The target is a DUF6916 domain-containing protein from Gammaproteobacteria.

Target sequence: MNVAAQFPMPTFAQLQAADPYAFALWLGADNRVAIERVQLTQGVAMSARHECFLVFFALPAGLLPQQGVYRVIGPEQQEWLLLMTPVQPEPDGRHVLQAVLHREREPQP

Starting nanobody, numbered sequentially along the chain: QLQLQESGPGLVKPSETLSLTCTVSGGSVNTNYYLWSWIRQPPGKGLEWIGHIFHNGFTNYNPSLKNRVTISVDTSKNQFSLKLSSVTAADTAVYYCAREGGRGWYGGSRGQGTLVTVSS

Backbone model:
């Protein structure tokens, strides 16, 4: 059963404003691992009322990337479910996962 | 140099299935680094993302289309495809295939596009 549409997505602004070091992957049973947001890139949106962006997270040294749906914990205990796929590693050899996100733009206050 | 080229019928009858193929040259669809996507532009409107596929077969679709859309990949032919079922005149658009993702500069490439008209 695909239930991905029931979970929140981050905005570009949320990811851009966050400390790159304030992210983690939840691995279950109160186990989490710190990850670093190493890149954030604009993409081609679904419409003028949407945004598209790519976020890239470096895994800790020694962890191998696998494609999957990940529970990502951001600052202020924000949580997102993101489909992430492997990409080119960091120059220091850490493996990297990317998420490609398409969502509606939030209204500006 | 990477090139993407859309192919398929330019005219589709209402209620039938729209079927397009994207042929990729100058690169491989069988790579971990990219997702392969379909985008469309109805006449007089902006671009609309349809969905994308990773080389192992996993997909994401625009929620407004998800019940009617299937994207697939054929790594042996270096192609990926779109099927959109139960079409209406609202599905008339220029359809583009594109490469998404990767750590390179600013995103993917897309094809020249192909017009698909839904008409009796």

All structures and binding changes here were computed, not measured, and reflect how a predictive model judged each variant's interface.

After the first swap, G101N in the nanobody's CDR3, predicted affinity for the target was lower. G101 had only grazed the target's L54 and Q98, and with asparagine the model could not settle on a bound arrangement. Glycine fits tight spaces and allows unusual backbone angles, so it can matter even where it touches little. The starting design remained the parent, the best design so far and the basis for the next step.

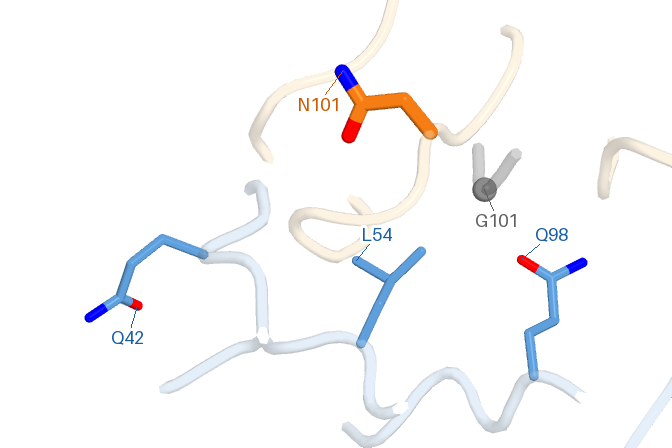
G101N is overlaid on the parent's pose, with the old residue in gray, the new one in orange and target residues Q42, L54 and Q98 in blue. Each close-up shows one of several predicted models, with close polar atoms joined by dashes; the text follows the consensus of the predictions, so the two can differ.

The predicted effect of G102V, one position along, was much weaker binding. The backbone of G102 had hydrogen-bonded to target Q98, and the valine variant could not be placed reliably. Valine has the same backbone atoms, but its branched side chain may have kept the loop from presenting them to Q98.

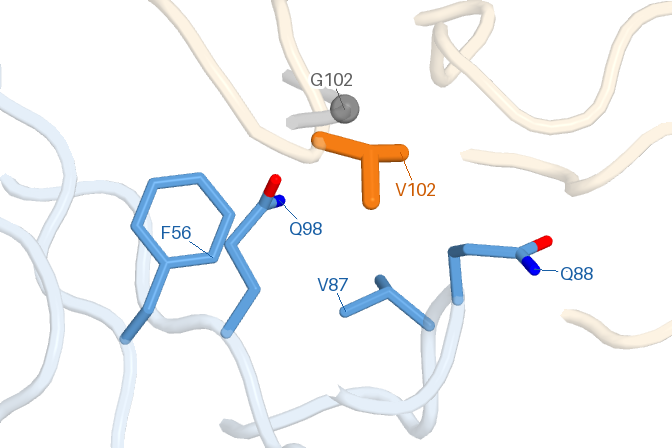
G102V is shown with target residues F56, V87, Q88 and Q98.

The next step tried R103S, also in CDR3, and modelled binding dropped sharply. The arginine had lain against the target's F56, V87, Q88 and V96, hydrogen-bonded to Q39 and the Q88 backbone, and formed a salt bridge with E90. The variant gave no dependable complex, plausibly because serine has neither the reach nor the charge for that work.

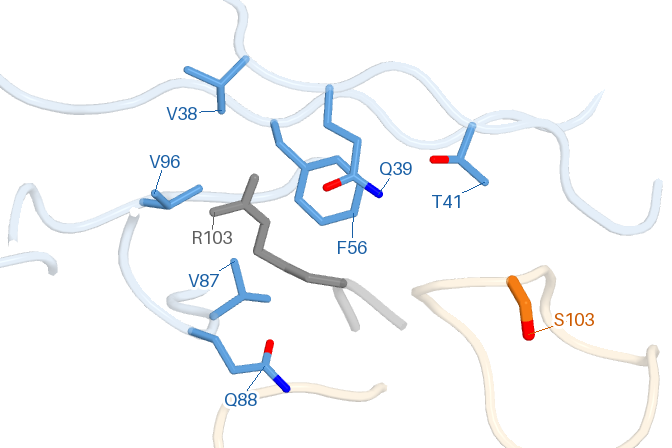
R103S is overlaid on the parent's pose near target Q39, F56, V87, Q88 and V96.

Y34I, in CDR1, read as a large loss in predicted affinity. Y34 had made only glancing contact with target Q88, yet isoleucine left the binding mode uncertain. So faint a contact did not explain the size of the loss.

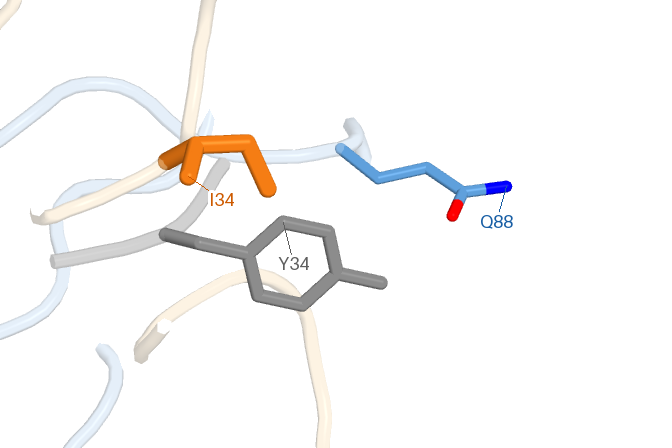
Y34I is shown beside target Q88.

Compared with the parent, R103K was predicted to reduce affinity greatly. Lysine kept the positive charge that could pair with target E90, but no clear pose emerged. Charge alone was apparently insufficient. Arginine ends in a flat guanidinium group that can pack against a surface and donate hydrogen bonds in several directions, a geometry that lysine's amine cannot copy.

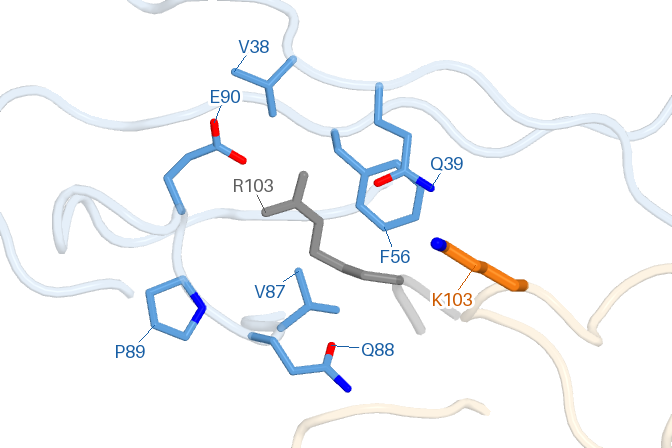
R103K is superimposed on the parent's pose among target Q39, F56, Q88 and E90.

The G101A variant was expected to bind the target far worse. Just a methyl group was added near target L54 and Q98, and the model again lost confidence in the complex. Since the larger asparagine had cost less, bulk alone was a poor explanation, and a need for glycine's backbone freedom seemed more likely.

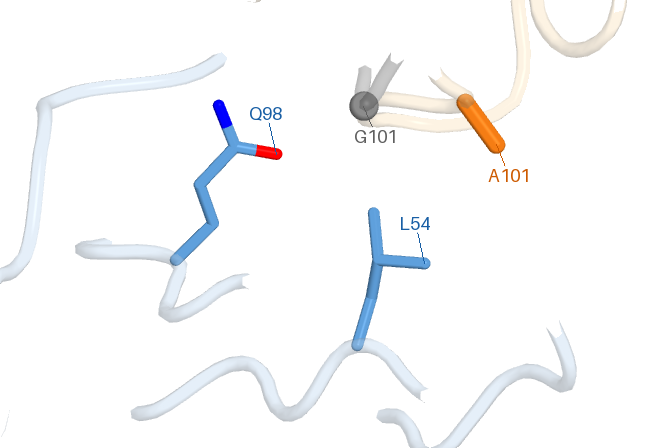
G101A is overlaid on the parent's pose beside target L54 and Q98.

After Y33D in CDR1, computed affinity was lower. Y33 had rested on the target's loop residues V87 and Q88 while its backbone hydrogen-bonded to Q98. Aspartate produced no reliable pose. A short, charged side chain was probably a poor substitute for a broad ring covering a partly nonpolar surface.

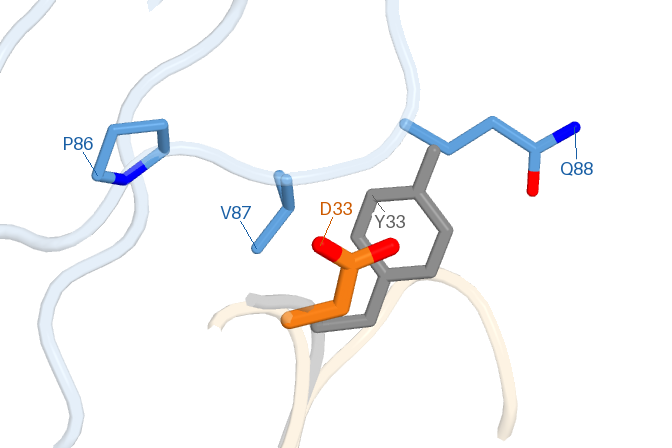
Y33D is shown with target P86, V87 and Q88.

The predicted effect of F54Y, in CDR2, was stronger binding. Phenylalanine had touched the target's Q67 and T85, whereas tyrosine lay against L83 and T85. Elsewhere, binder Y34 gained a hydrogen bond to target Q88, and binder L35 met target V100. The added hydroxyl showed no hydrogen bond of its own to the target, so the benefit may have come from a small reseating of the loops. This variant became the parent.

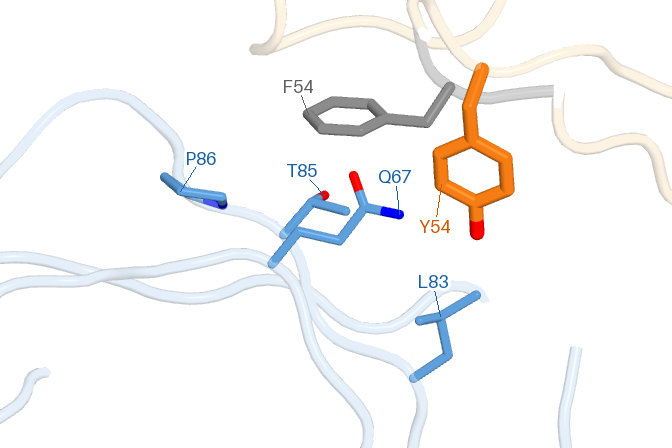
F54Y is shown with target Q67, L83, T85 and P86.

Y34W was tried on the new parent, and binding fell steeply in the model. Y34 had been hydrogen-bonded to target Q88, and tryptophan gave no trustworthy placement. An aromatic ring was evidently not enough, perhaps because this one was bulkier and lacked tyrosine's hydroxyl.

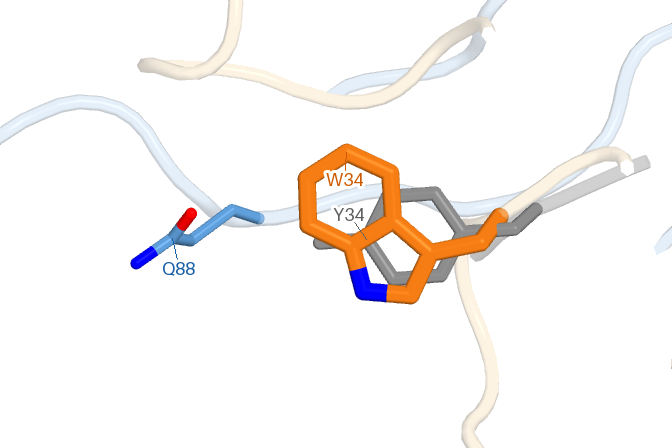
Y34W is shown next to target Q88.

R103I came out as a large predicted loss in affinity. Isoleucine could in principle suit the target's nonpolar F56, V87 and V96, but its side chain offered nothing to Q39, E90 or the Q88 backbone. The complex was left unresolved, suggesting that hydrophobicity could not stand in for arginine any more than charge could.

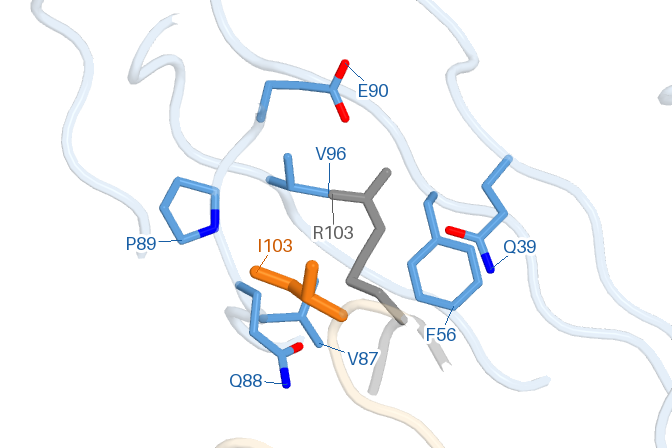
R103I is overlaid on the parent's pose near target Q39, F56, V87, E90 and V96.

L35F in CDR1 was predicted to enhance affinity relative to the parent. Both side chains contacted target V100, and the ring may have covered that strand residue more snugly. Binder W49 also reached target M1, while binder H52 and Y54 lost touch with target V100 and L83, respectively. These mixed changes did not fully account for the gain. L35F was carried forward alongside F54Y.

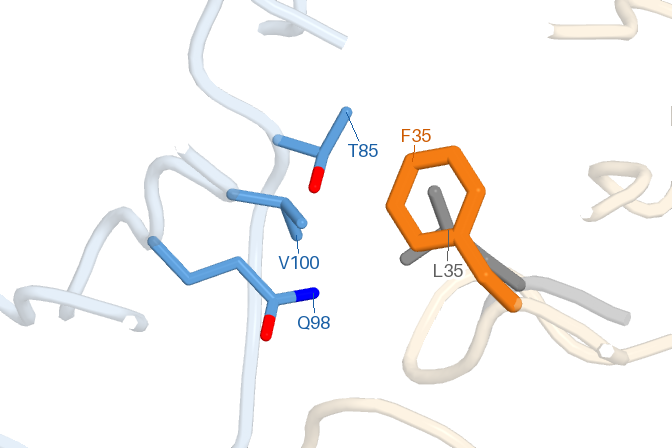
L35F is shown with target T85, Q98 and V100.

The R103A variant bound far worse, according to the model. Cutting the side chain to a methyl removed the groups that had reached target Q39 and E90, along with most of the surface available to F56 and V96. No convincing pose remained, so the two retained swaps had apparently not relieved the dependence on arginine.

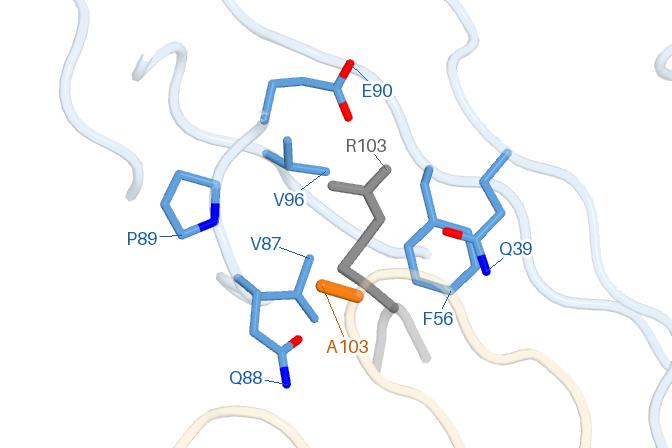
R103A is superimposed on the parent's pose near target Q39, F56, Q88, E90 and V96.

After G101D, expected affinity was much lower. Where glycine had brushed target L54 and Q98, aspartate left the model unable to position the nanobody with confidence. Burying a charge may have added a penalty, but the loss of glycine itself was what all three swaps here shared.

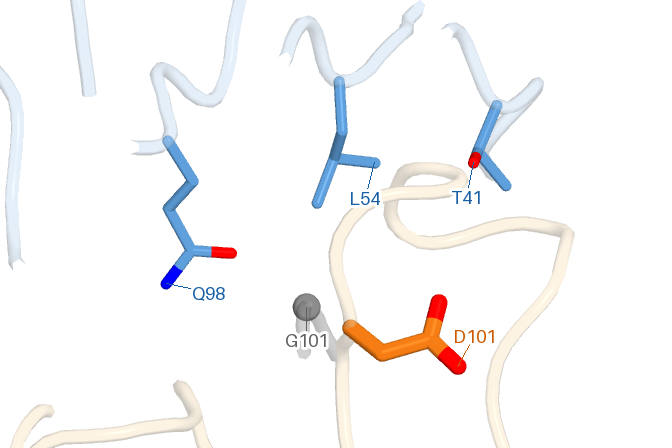
G101D is overlaid on the parent's pose beside target T41, L54 and Q98.

The predicted effect of R103Y was much weaker binding. Tyrosine offered a flat surface and a hydrogen-bonding tip, but it could not replace the salt bridge to target E90, and its placement was unreliable. Taken together, the swaps at this position suggested a need for arginine's length, shape and charge at once.

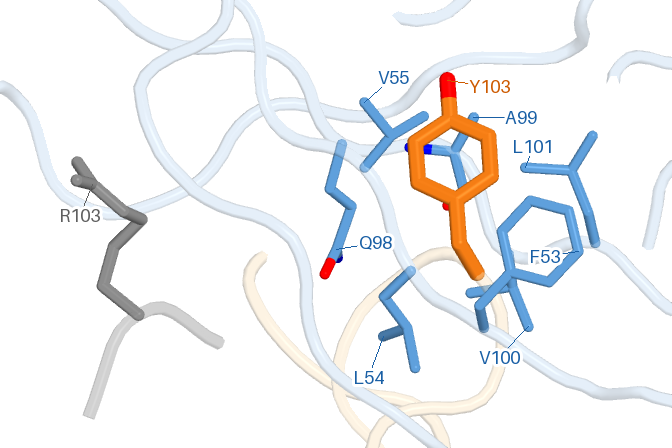
R103Y is overlaid on the parent's pose, with target residues including L54, Q98 and V100.

Y34S came next, and computed binding dropped heavily. This time a pose could be read: serine made no consistent target contact, and the hydrogen bond to Q88 was gone. Binder R103 also lost its backbone hydrogen bond to Q88, and binder W49 parted from target M1 and V44. A new hydrogen bond from binder E100 to target H102 did not compensate. Tyrosine may therefore help seat the wider interface, which would also fit the losses with isoleucine and tryptophan.

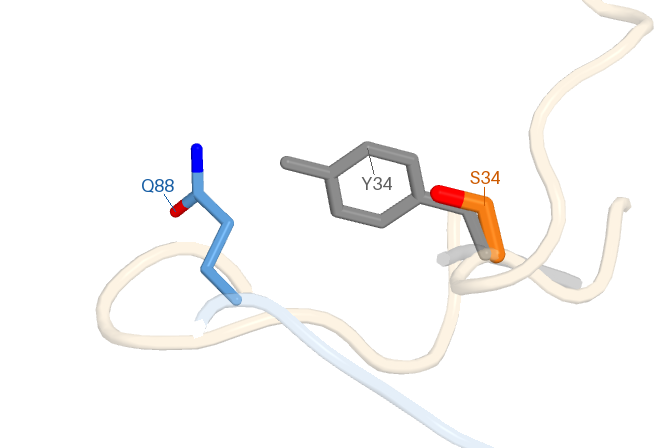
Y34S is shown beside target Q88.

Y54F, which restored the original CDR2 residue, amounted to a large loss in predicted affinity. Either ring lay against target T85, so the contacts did not explain the difference. Still, the swap isolated the hydroxyl, and tyrosine had now been preferred with either leucine or phenylalanine at binder position 35. The parent kept Y54.

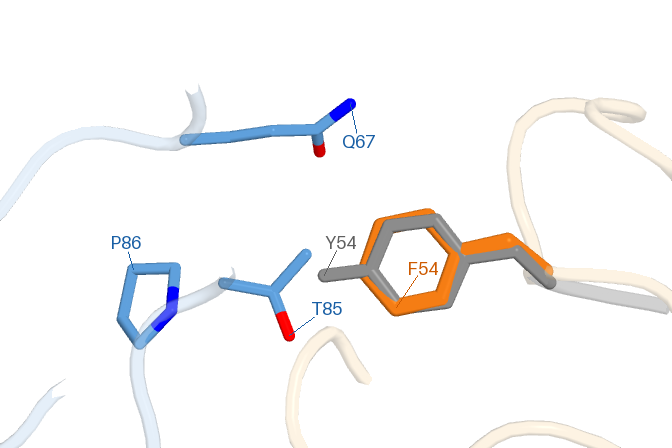
Y54F is shown with target Q67, T85 and P86.

Against the parent, N60Y in CDR2 was predicted to enhance affinity greatly. Asparagine had touched the target's terminal M1, whereas tyrosine settled against M46 and H102. Aromatic rings pack well with both methionine and histidine, which probably made this a more substantial contact. Binder W49 lost its contact with target M1, and binder R103 its backbone hydrogen bond to target Q39, but the balance was favorable and the variant became the parent.

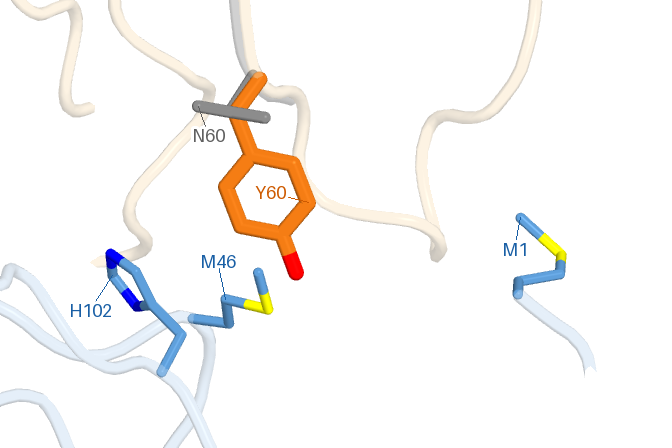
N60Y is shown with target M1, M46 and H102.

The G104N variant, altered in CDR3, was expected to bind worse. Glycine had lightly touched target Q39, and asparagine found no lasting partner, although binder W105 gained contact with target T41. The cost may have lain in the loop's shape next to R103. The swap was not kept.

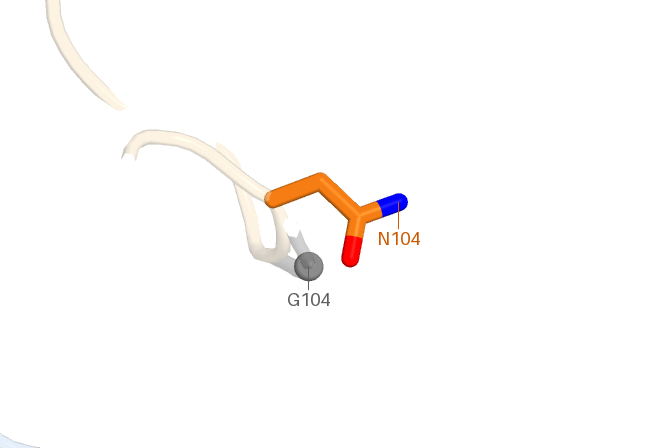
G104N is shown with no target residue close enough to be drawn.

The best design overall carried L35F/F54Y/N60Y and had a confidently modelled interface, with far better predicted binding than the start.

Final sequence: QLQLQESGPGLVKPSETLSLTCTVSGGSVNTNYYFWSWIRQPPGKGLEWIGHIYHNGFTYYNPSLKNRVTISVDTSKNQFSLKLSSVTAADTAVYYCAREGGRGWYGGSRGQGTLVTVSS

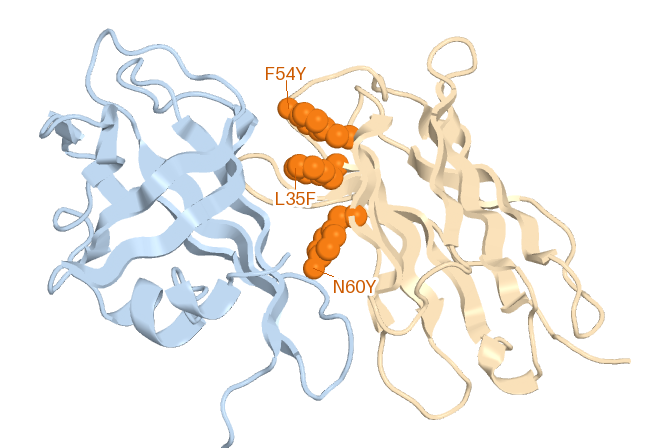
The whole final complex shows the target in pale blue and the nanobody in pale orange, with the side chains changed by L35F/F54Y/N60Y as orange spheres.

For this target, the predictions favor a binder with arginine at 103, lying across target F56, V87 and V96 while reaching Q39, Q88 and E90. Around it they favor glycines at 101, 102 and 104, probably to preserve the loop's shape and the backbone hydrogen bond from G102 to target Q98.

They also favor specific aromatic side chains across CDR1 and CDR2. Pairing binder with target, these are Y33 on P86, V87 and Q88, Y34 hydrogen-bonded to Q88, F35 on V100, Y54 on T85, and Y60 on M46 and H102. The binder's framework, notably W49, covers the target's V44 to M46 loop, although no swap tested its contribution. The changes to avoid, by these predictions, are replacing R103 even with lysine, adding side chains to its neighboring glycines, putting aspartate at 33, and treating other aromatic residues as interchangeable with tyrosine at 34 or 54.